# Designing an antibody against an edge and tail of Hfq

A site that mixes exposed charges, a small nonpolar patch and a glycine-rich tail poses an awkward chemical problem. Charged groups are costly to bury without partners, and glycine offers no side chain to grip. The target here was such a site on the RNA chaperone Hfq from Thermoanaerobaculum, and the binder was an antibody Fv.

Target sequence: MENNQQKPSMDVQDSFLATLRREGKPVFVYLLTGKRLTGFIKRFDRYCLVVESHGQEHLVFKHAVASLCLARGEGEGGS

Starting design: VH: EVQLVESGGGLVQPGGSLRLSCAASGFTSIFQRMHWVRQAPGKGLEWVASIKLVNGRTSYADSVKGRFTISADTSKNTAYLQMNSLRAEDTAVYYCARDNLYESDTGVVFFMAYWGQGTLVTVSS VL: DIQMTQSPSSLSASVGDRVTITCRASQSISSNYLAWYQQKPGKAPKLLIYSASNLQSGVPSRFSGSRSGTDFTLTISSLQPEDFATYYCQQSAQGGRRTFGQGTKVELK

In silico complex, binder last:
């Protein structure tokens, strides 16, 4: 068992999503279908994301997600 | 329908203060910025300040830094510009504007796609 | 801050003319961060072009944007009566900050 001091009760997924939501940064959500959703993490739980994309909320089931990353934004690292 | 309506403009003496409001309607997102952009009579556009609604993070033009404060109340869908220590060169029509998100080949970008009608601020003795 | 310099400051043209306006940034920026706005007297600005070359919804196809080297260009292929206005370029390459060019007034000859 490796050192787990940074994640006693929160996994990497939740920490990553919480930070993106709190900072309000745009994301790409890559679906297993090969399609990409662009927007903002609004809410999430164990099974789902709610992504706001172009003013519309999308319920996205996590099992349909291949990966999620920060979308590049405003020049020198927006505010 | 999406609308932005500015208010609070008027005549004020140098050194005085004024607070502008921008009431927004038809917006549900808090992930984009609100901006103030001003235009002196017969002159071009000058960006003044912005605030990212979700986290309150602000940016200011150097010409107003330390004198103007942008803020927002997301529960009222309203942004504000508190203008202190006003000078004659602050005389302008003040527009509020709101970003829209656009996709690019490498990510996302934001541009001011929504604008109010403007409110006139006159600073004179 | 990145300064945006437009050329010319004003021009006179006739309906049907091809009009070209240029904008240069004081340091290199990605095309992704360049927009063009139109403003008519007494009105708020209107977004025309985003990311240097993409038309905003509802903008006529006679408007186009391009880049050559350090110069960004707005072109109106056949000027219409409603196109007499002032045009601004604007950069968004600096986070939450924005910078406009000084503007180009297009007048009826």

All structures and binding outcomes were predicted by computer, and none was measured. Numbering runs sequentially along each chain rather than following an antibody scheme. Binder residues are labelled heavy or light, and all others belong to the target.

## The CDR3 loops and their neighbours

In round 1, carrying heavy Ser59 to Thr and heavy Gly107 to Asp, the antibody was predicted to bind about as well as the starting design. Heavy Asp107 rested against Arg72, which the glycine had only grazed, but formed no salt bridge. Heavy position 59 made no lasting contact in either form. Neither mutation was kept.

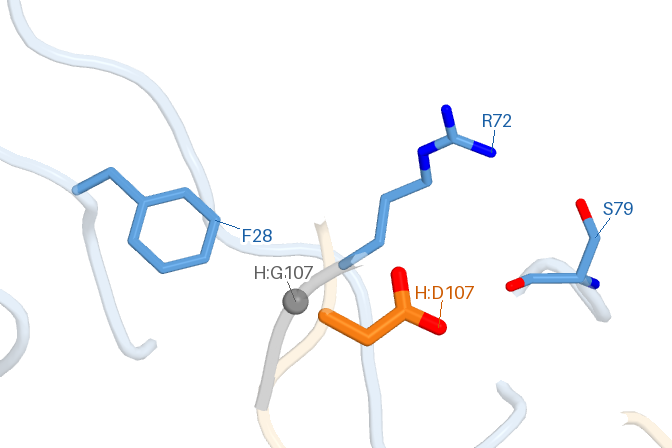
Heavy Gly107 to Asp near Phe28, Arg72 and Ser79, with the old side chain gray, the new one orange and target residues blue. In every panel, a dashed line is a polar contact in that particular model; the text counts only contacts that most of the models share.

In round 2, the model suggested that light Ala93 to Ser with light Gly96 to Pro left affinity higher than before. Light Ser93 only brushed Gly75, light Pro96 had no settled contact, and heavy Asn55 lost its hydrogen bond to the Glu23 backbone. The contacts did not explain the gain, although proline may have stiffened the loop. Both mutations were carried forward.

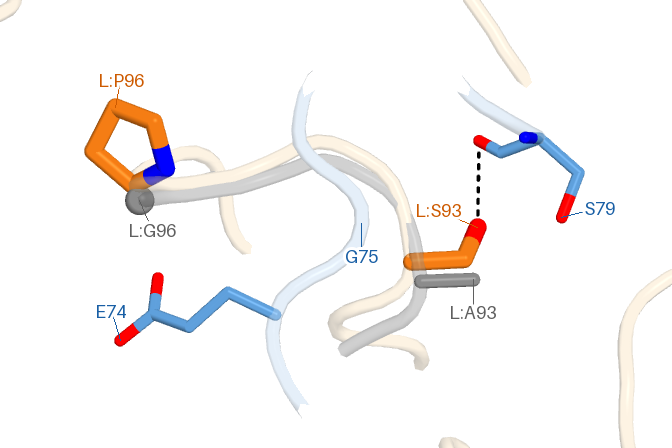
Light Ala93 to Ser and light Gly96 to Pro, with Glu74, Gly75 and Ser79.

Round 3 combined heavy Thr106 to Gln, light Asn32 to His and light Ser93 back to Ala, making a stronger binder than the best design so far by the model's reckoning. Unlike the asparagine, light His32 lay against Gly73 and hydrogen-bonded to its backbone. Light Ala93 and light Gly95 gained backbone bonds with Glu76, while heavy Gln106 stayed peripheral. A closer hold on the tail may have helped, and all three mutations were kept.

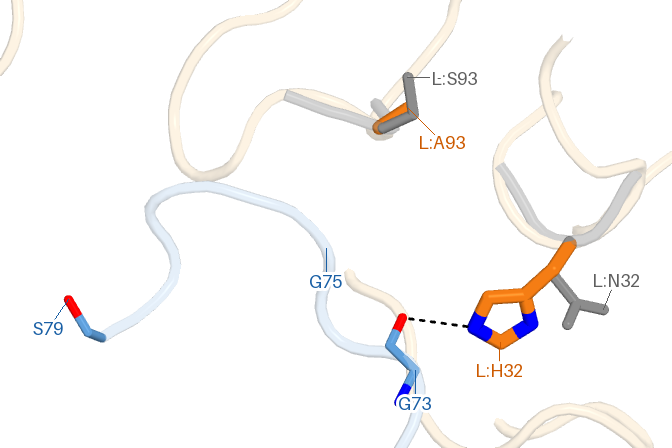
Light Ser93 to Ala and light Asn32 to His, with Gly73, Gly75 and Ser79.

## The strand surface and adjoining loops

Next to the best design so far, the round 4 variant, heavy Gln32 to Phe with heavy Asp105 to Asn, was predicted to bind better. Heavy Phe32 packed against Phe40, where the glutamine had made no stable contact, plausibly burying more nonpolar surface. Heavy position 105 lost a backbone hydrogen bond to Arg72, while heavy Arg57 gained a salt bridge with Glu23 and heavy Leu101 reached Thr38. Both mutations were retained, their separate effects unknown.

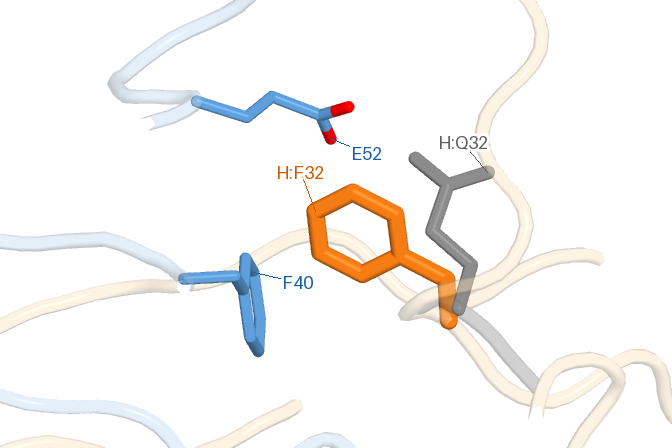
Heavy Gln32 to Phe, with Phe40 and Glu52.

In round 5, heavy Leu101 to Trp with light Gly95 to Ser lost on predicted affinity against the best design so far. The tryptophan extended beyond Thr38 and Phe40 to Gly39, Ser53 and His54, and the serine bonded to Gly75 and Glu76. However, heavy Phe32 left Phe40 and heavy Phe27 left Glu52, suggesting that added bulk displaced useful neighbours. The pair was dropped.

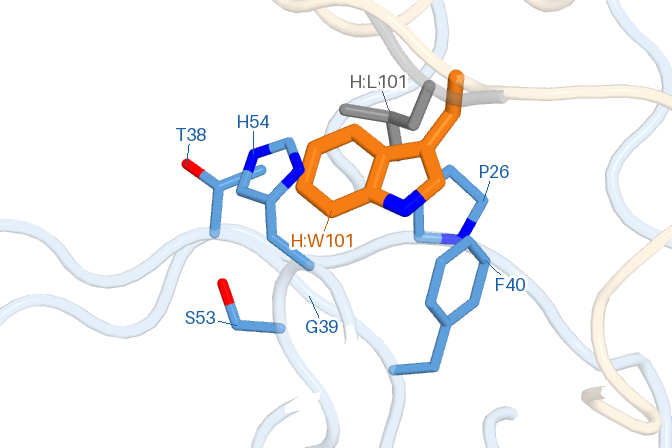
Heavy Leu101 to Trp, with Thr38, Gly39, Phe40, Ser53 and His54.

For heavy Val54 to Leu with heavy Val109 to Ser, in round 6, computed affinity was lower, and neither was kept. The leucine made fuller contact with Glu23, while heavy position 109 remained unengaged. Heavy Lys52 lost its hydrogen bonds to the Glu23 and Gly24 backbone, and heavy Arg33 switched from Glu74 to Glu76. The extra packing apparently did not repay these polar changes.

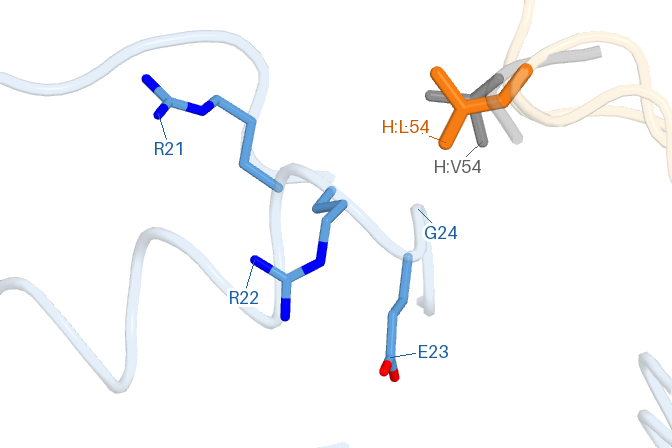
Heavy Val54 to Leu, with Arg21, Arg22, Glu23 and Gly24.

Carrying heavy Ser29 to Met and heavy Arg33 to Gly, the round 7 antibody was expected to bind far more weakly and was discarded. The serine had hydrogen-bonded to Glu52, and the arginine had formed a salt bridge with Glu74. Neither new side chain offered that chemistry, but the variant could not be placed reliably, so its contacts were unknown.

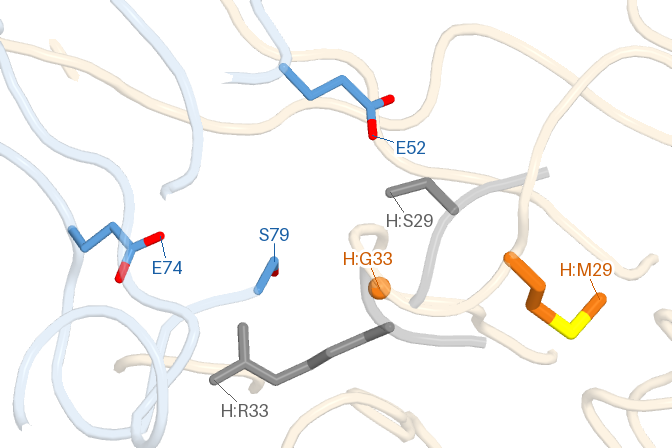
Heavy Arg33 to Gly and heavy Ser29 to Met, with Glu52, Glu74 and Ser79.

In round 8, the model suggested that heavy Phe31 to Tyr, heavy Phe110 to Ser and light Tyr33 to Phe left affinity far lower. Heavy Tyr31 kept the same partners, whereas heavy Ser110 gave up the ring's contacts with Pro26, Phe40 and Glu74. Light Phe33 still met the tail but lacked the hydroxyl to bond with Gly73. Lost packing at heavy position 110 seemed the likeliest cause, and none was kept.

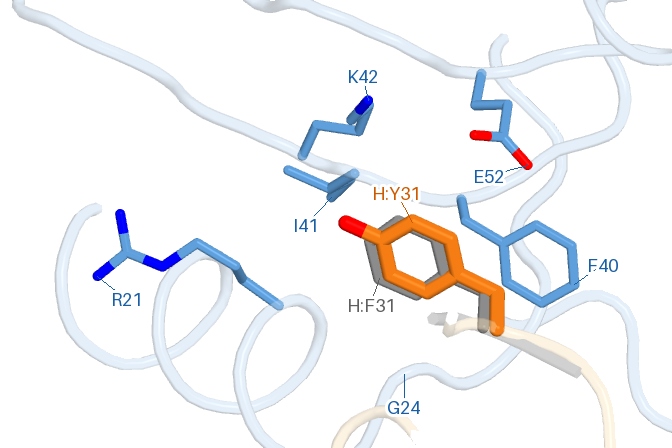
Heavy Phe31 to Tyr, with Gly24, Phe40, Lys42 and Glu52.

## The tail and the turn at Gly24

Round 9 made heavy Gln106 to Thr, light His32 to Asn and light Gln94 to Asn, giving about as good a binder by the model's reckoning. The histidine's contacts with Gly73 disappeared, as did the light-chain backbone bonds with Glu76. These round 3 contacts therefore appeared dispensable here, unless light Asn94, which only skimmed Gly75, compensated. The best design so far stayed unchanged.

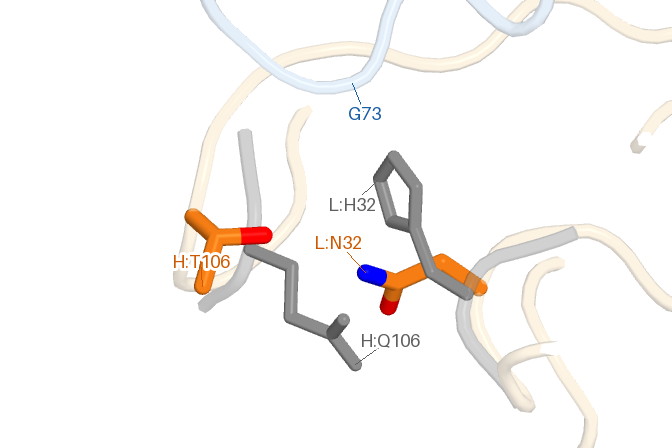
Heavy Gln106 to Thr and light His32 to Asn, with Gly73.

Next to the best design so far, round 10's heavy Leu101 to Thr with light Gly95 to Asn was predicted to bind far worse. The smaller threonine retained Phe40 but lost Thr38. The asparagine engaged Glu74 and Gly75 instead of Glu76, and light Tyr33 lost its bond to Gly73. Reduced packing or a shifted tail could have been responsible, and both mutations were dropped.

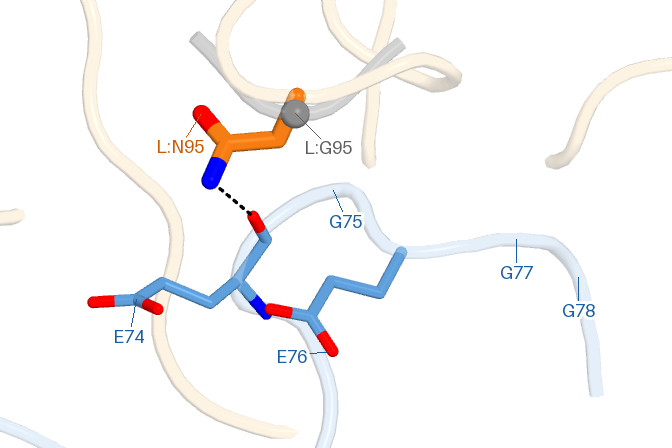
Light Gly95 to Asn, with the target's Glu74 through Gly78.

In round 11, heavy Lys52 to Pro with light Pro96 to Phe lost heavily on modelled affinity and was rejected. Neither new residue held a target contact. Proline cannot donate the hydrogen bonds that the lysine had made to the Glu23 and Gly24 backbone, and heavy Arg57 also lost its salt bridge with Glu23. Release of this turn probably contributed.

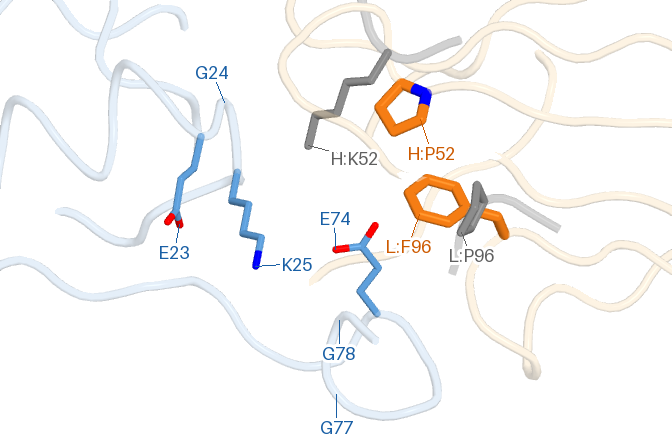
Heavy Lys52 to Pro and light Pro96 to Phe, with Glu23, Gly24, Gly77 and Gly78.

For heavy Asn55 to Arg with light Gly95 to Glu, in round 12, computed affinity was far lower. The arginine merely lay against Glu23, where the asparagine had hydrogen-bonded, and heavy Lys52 and heavy Arg57 lost their bonds to that residue. Light Glu95 gave up the backbone bond with Glu76. Like charges may have repelled each other at either site, and neither mutation was retained.

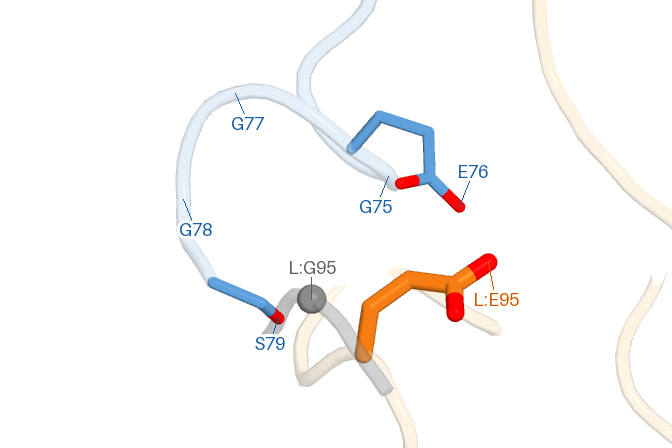
Light Gly95 to Glu, with the target's Gly75 through Ser79.

Carrying heavy Val108 to Lys and light Gly95 to Lys, the round 13 antibody was predicted to be a far weaker binder and was set aside. The valine had nestled against Pro26, Phe28 and Ala71 while its backbone paired with Arg72 and Glu74. A long, charged side chain probably suited that niche poorly, but no dependable pose emerged to confirm this or to show the fate of the light Gly95 bond with Glu76.

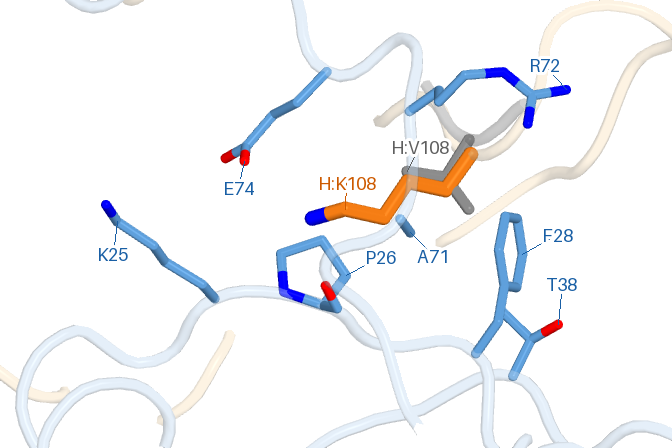
Heavy Val108 to Lys laid onto the earlier design's pose, with Pro26, Phe28, Ala71, Arg72 and Glu74.

## Heavy CDR1 and Glu74

In round 14, the model suggested that heavy Phe32 to Pro, heavy Arg33 to Asn and heavy Val109 to Thr left affinity far lower. None of the new residues engaged the target steadily. The ring's contact with Phe40 and the salt bridge with Glu74 vanished, as did the backbone bond from heavy Val108 to Glu74. These losses plausibly acted together, and the variant was dropped.

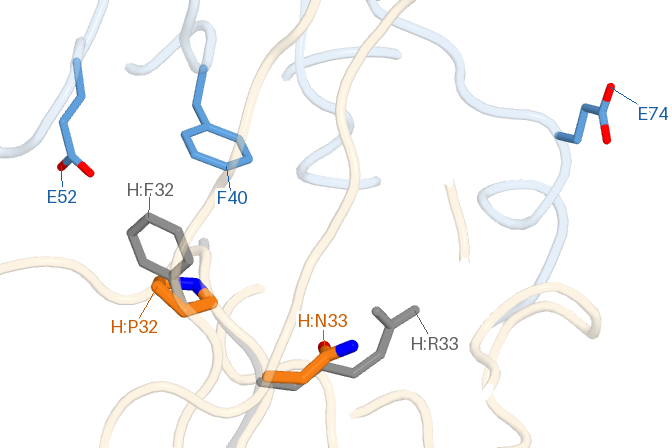
Heavy Arg33 to Asn and heavy Phe32 to Pro, with Phe40, Glu52 and Glu74.

Round 15 paired heavy Arg33 to Gly with light Gln94 to Asp, making a far weaker binder by the model's reckoning. Glu74 lost its salt bridge and its contacts with heavy Val108 and heavy Phe110, suggesting that the arginine had helped position it. Light Asp94 made no lasting contact but added negative charge near an acidic tail. Neither mutation was kept.

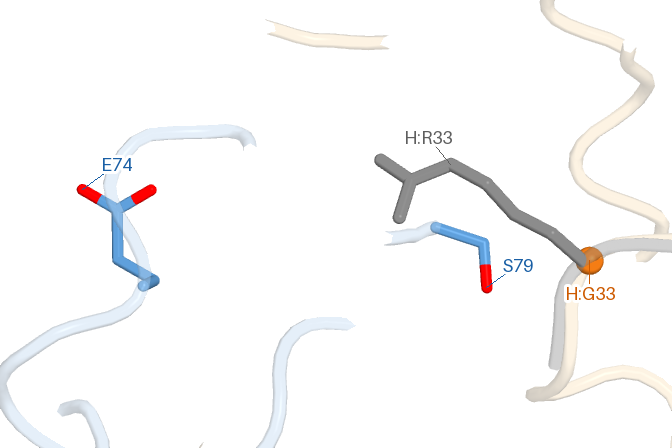
Heavy Arg33 to Gly, with Glu74 and Ser79.

## The whole interface

The best design overall came from round 4 and was predicted to bind far better than the start, with a confidently modelled interface. It carried heavy Gln32 to Phe, heavy Asp105 to Asn, heavy Thr106 to Gln, light Asn32 to His and light Gly96 to Pro.

Final design: VH: EVQLVESGGGLVQPGGSLRLSCAASGFTSIFFRMHWVRQAPGKGLEWVASIKLVNGRTSYADSVKGRFTISADTSKNTAYLQMNSLRAEDTAVYYCARDNLYESNQGVVFFMAYWGQGTLVTVSS VL: DIQMTQSPSSLSASVGDRVTITCRASQSISSHYLAWYQQKPGKAPKLLIYSASNLQSGVPSRFSGSRSGTDFTLTISSLQPEDFATYYCQQSAQGPRRTFGQGTKVELK

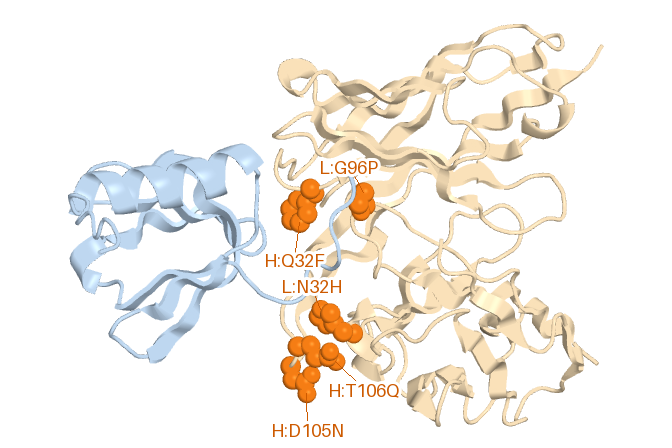
The final complex, with the target pale blue, the binder pale orange and side chains that differ from the start as orange spheres.

The predictions favored a nonpolar core with polar anchors, although no mutation was tested alone. Aromatic rings at heavy positions 31, 32 and 110 and a medium-sized leucine at heavy 101 surrounded Phe40, while compact heavy Val108 fitted beside Pro26 and Phe28. At the rim, the favored design placed positive heavy Arg33 against Glu74, and the hydrogen-bond donors heavy Lys52, heavy Asn55 and heavy Arg57 around Glu23 and Gly24. Along the tail, it kept light Tyr33 and light Gly95, followed by proline.

The predictions disfavored variants that removed heavy Arg33, disturbed heavy Lys52, put polar or oversized residues into the core, or gave light Gly95 a side chain. New contacts were no guarantee of higher predicted affinity, especially when they displaced existing ones.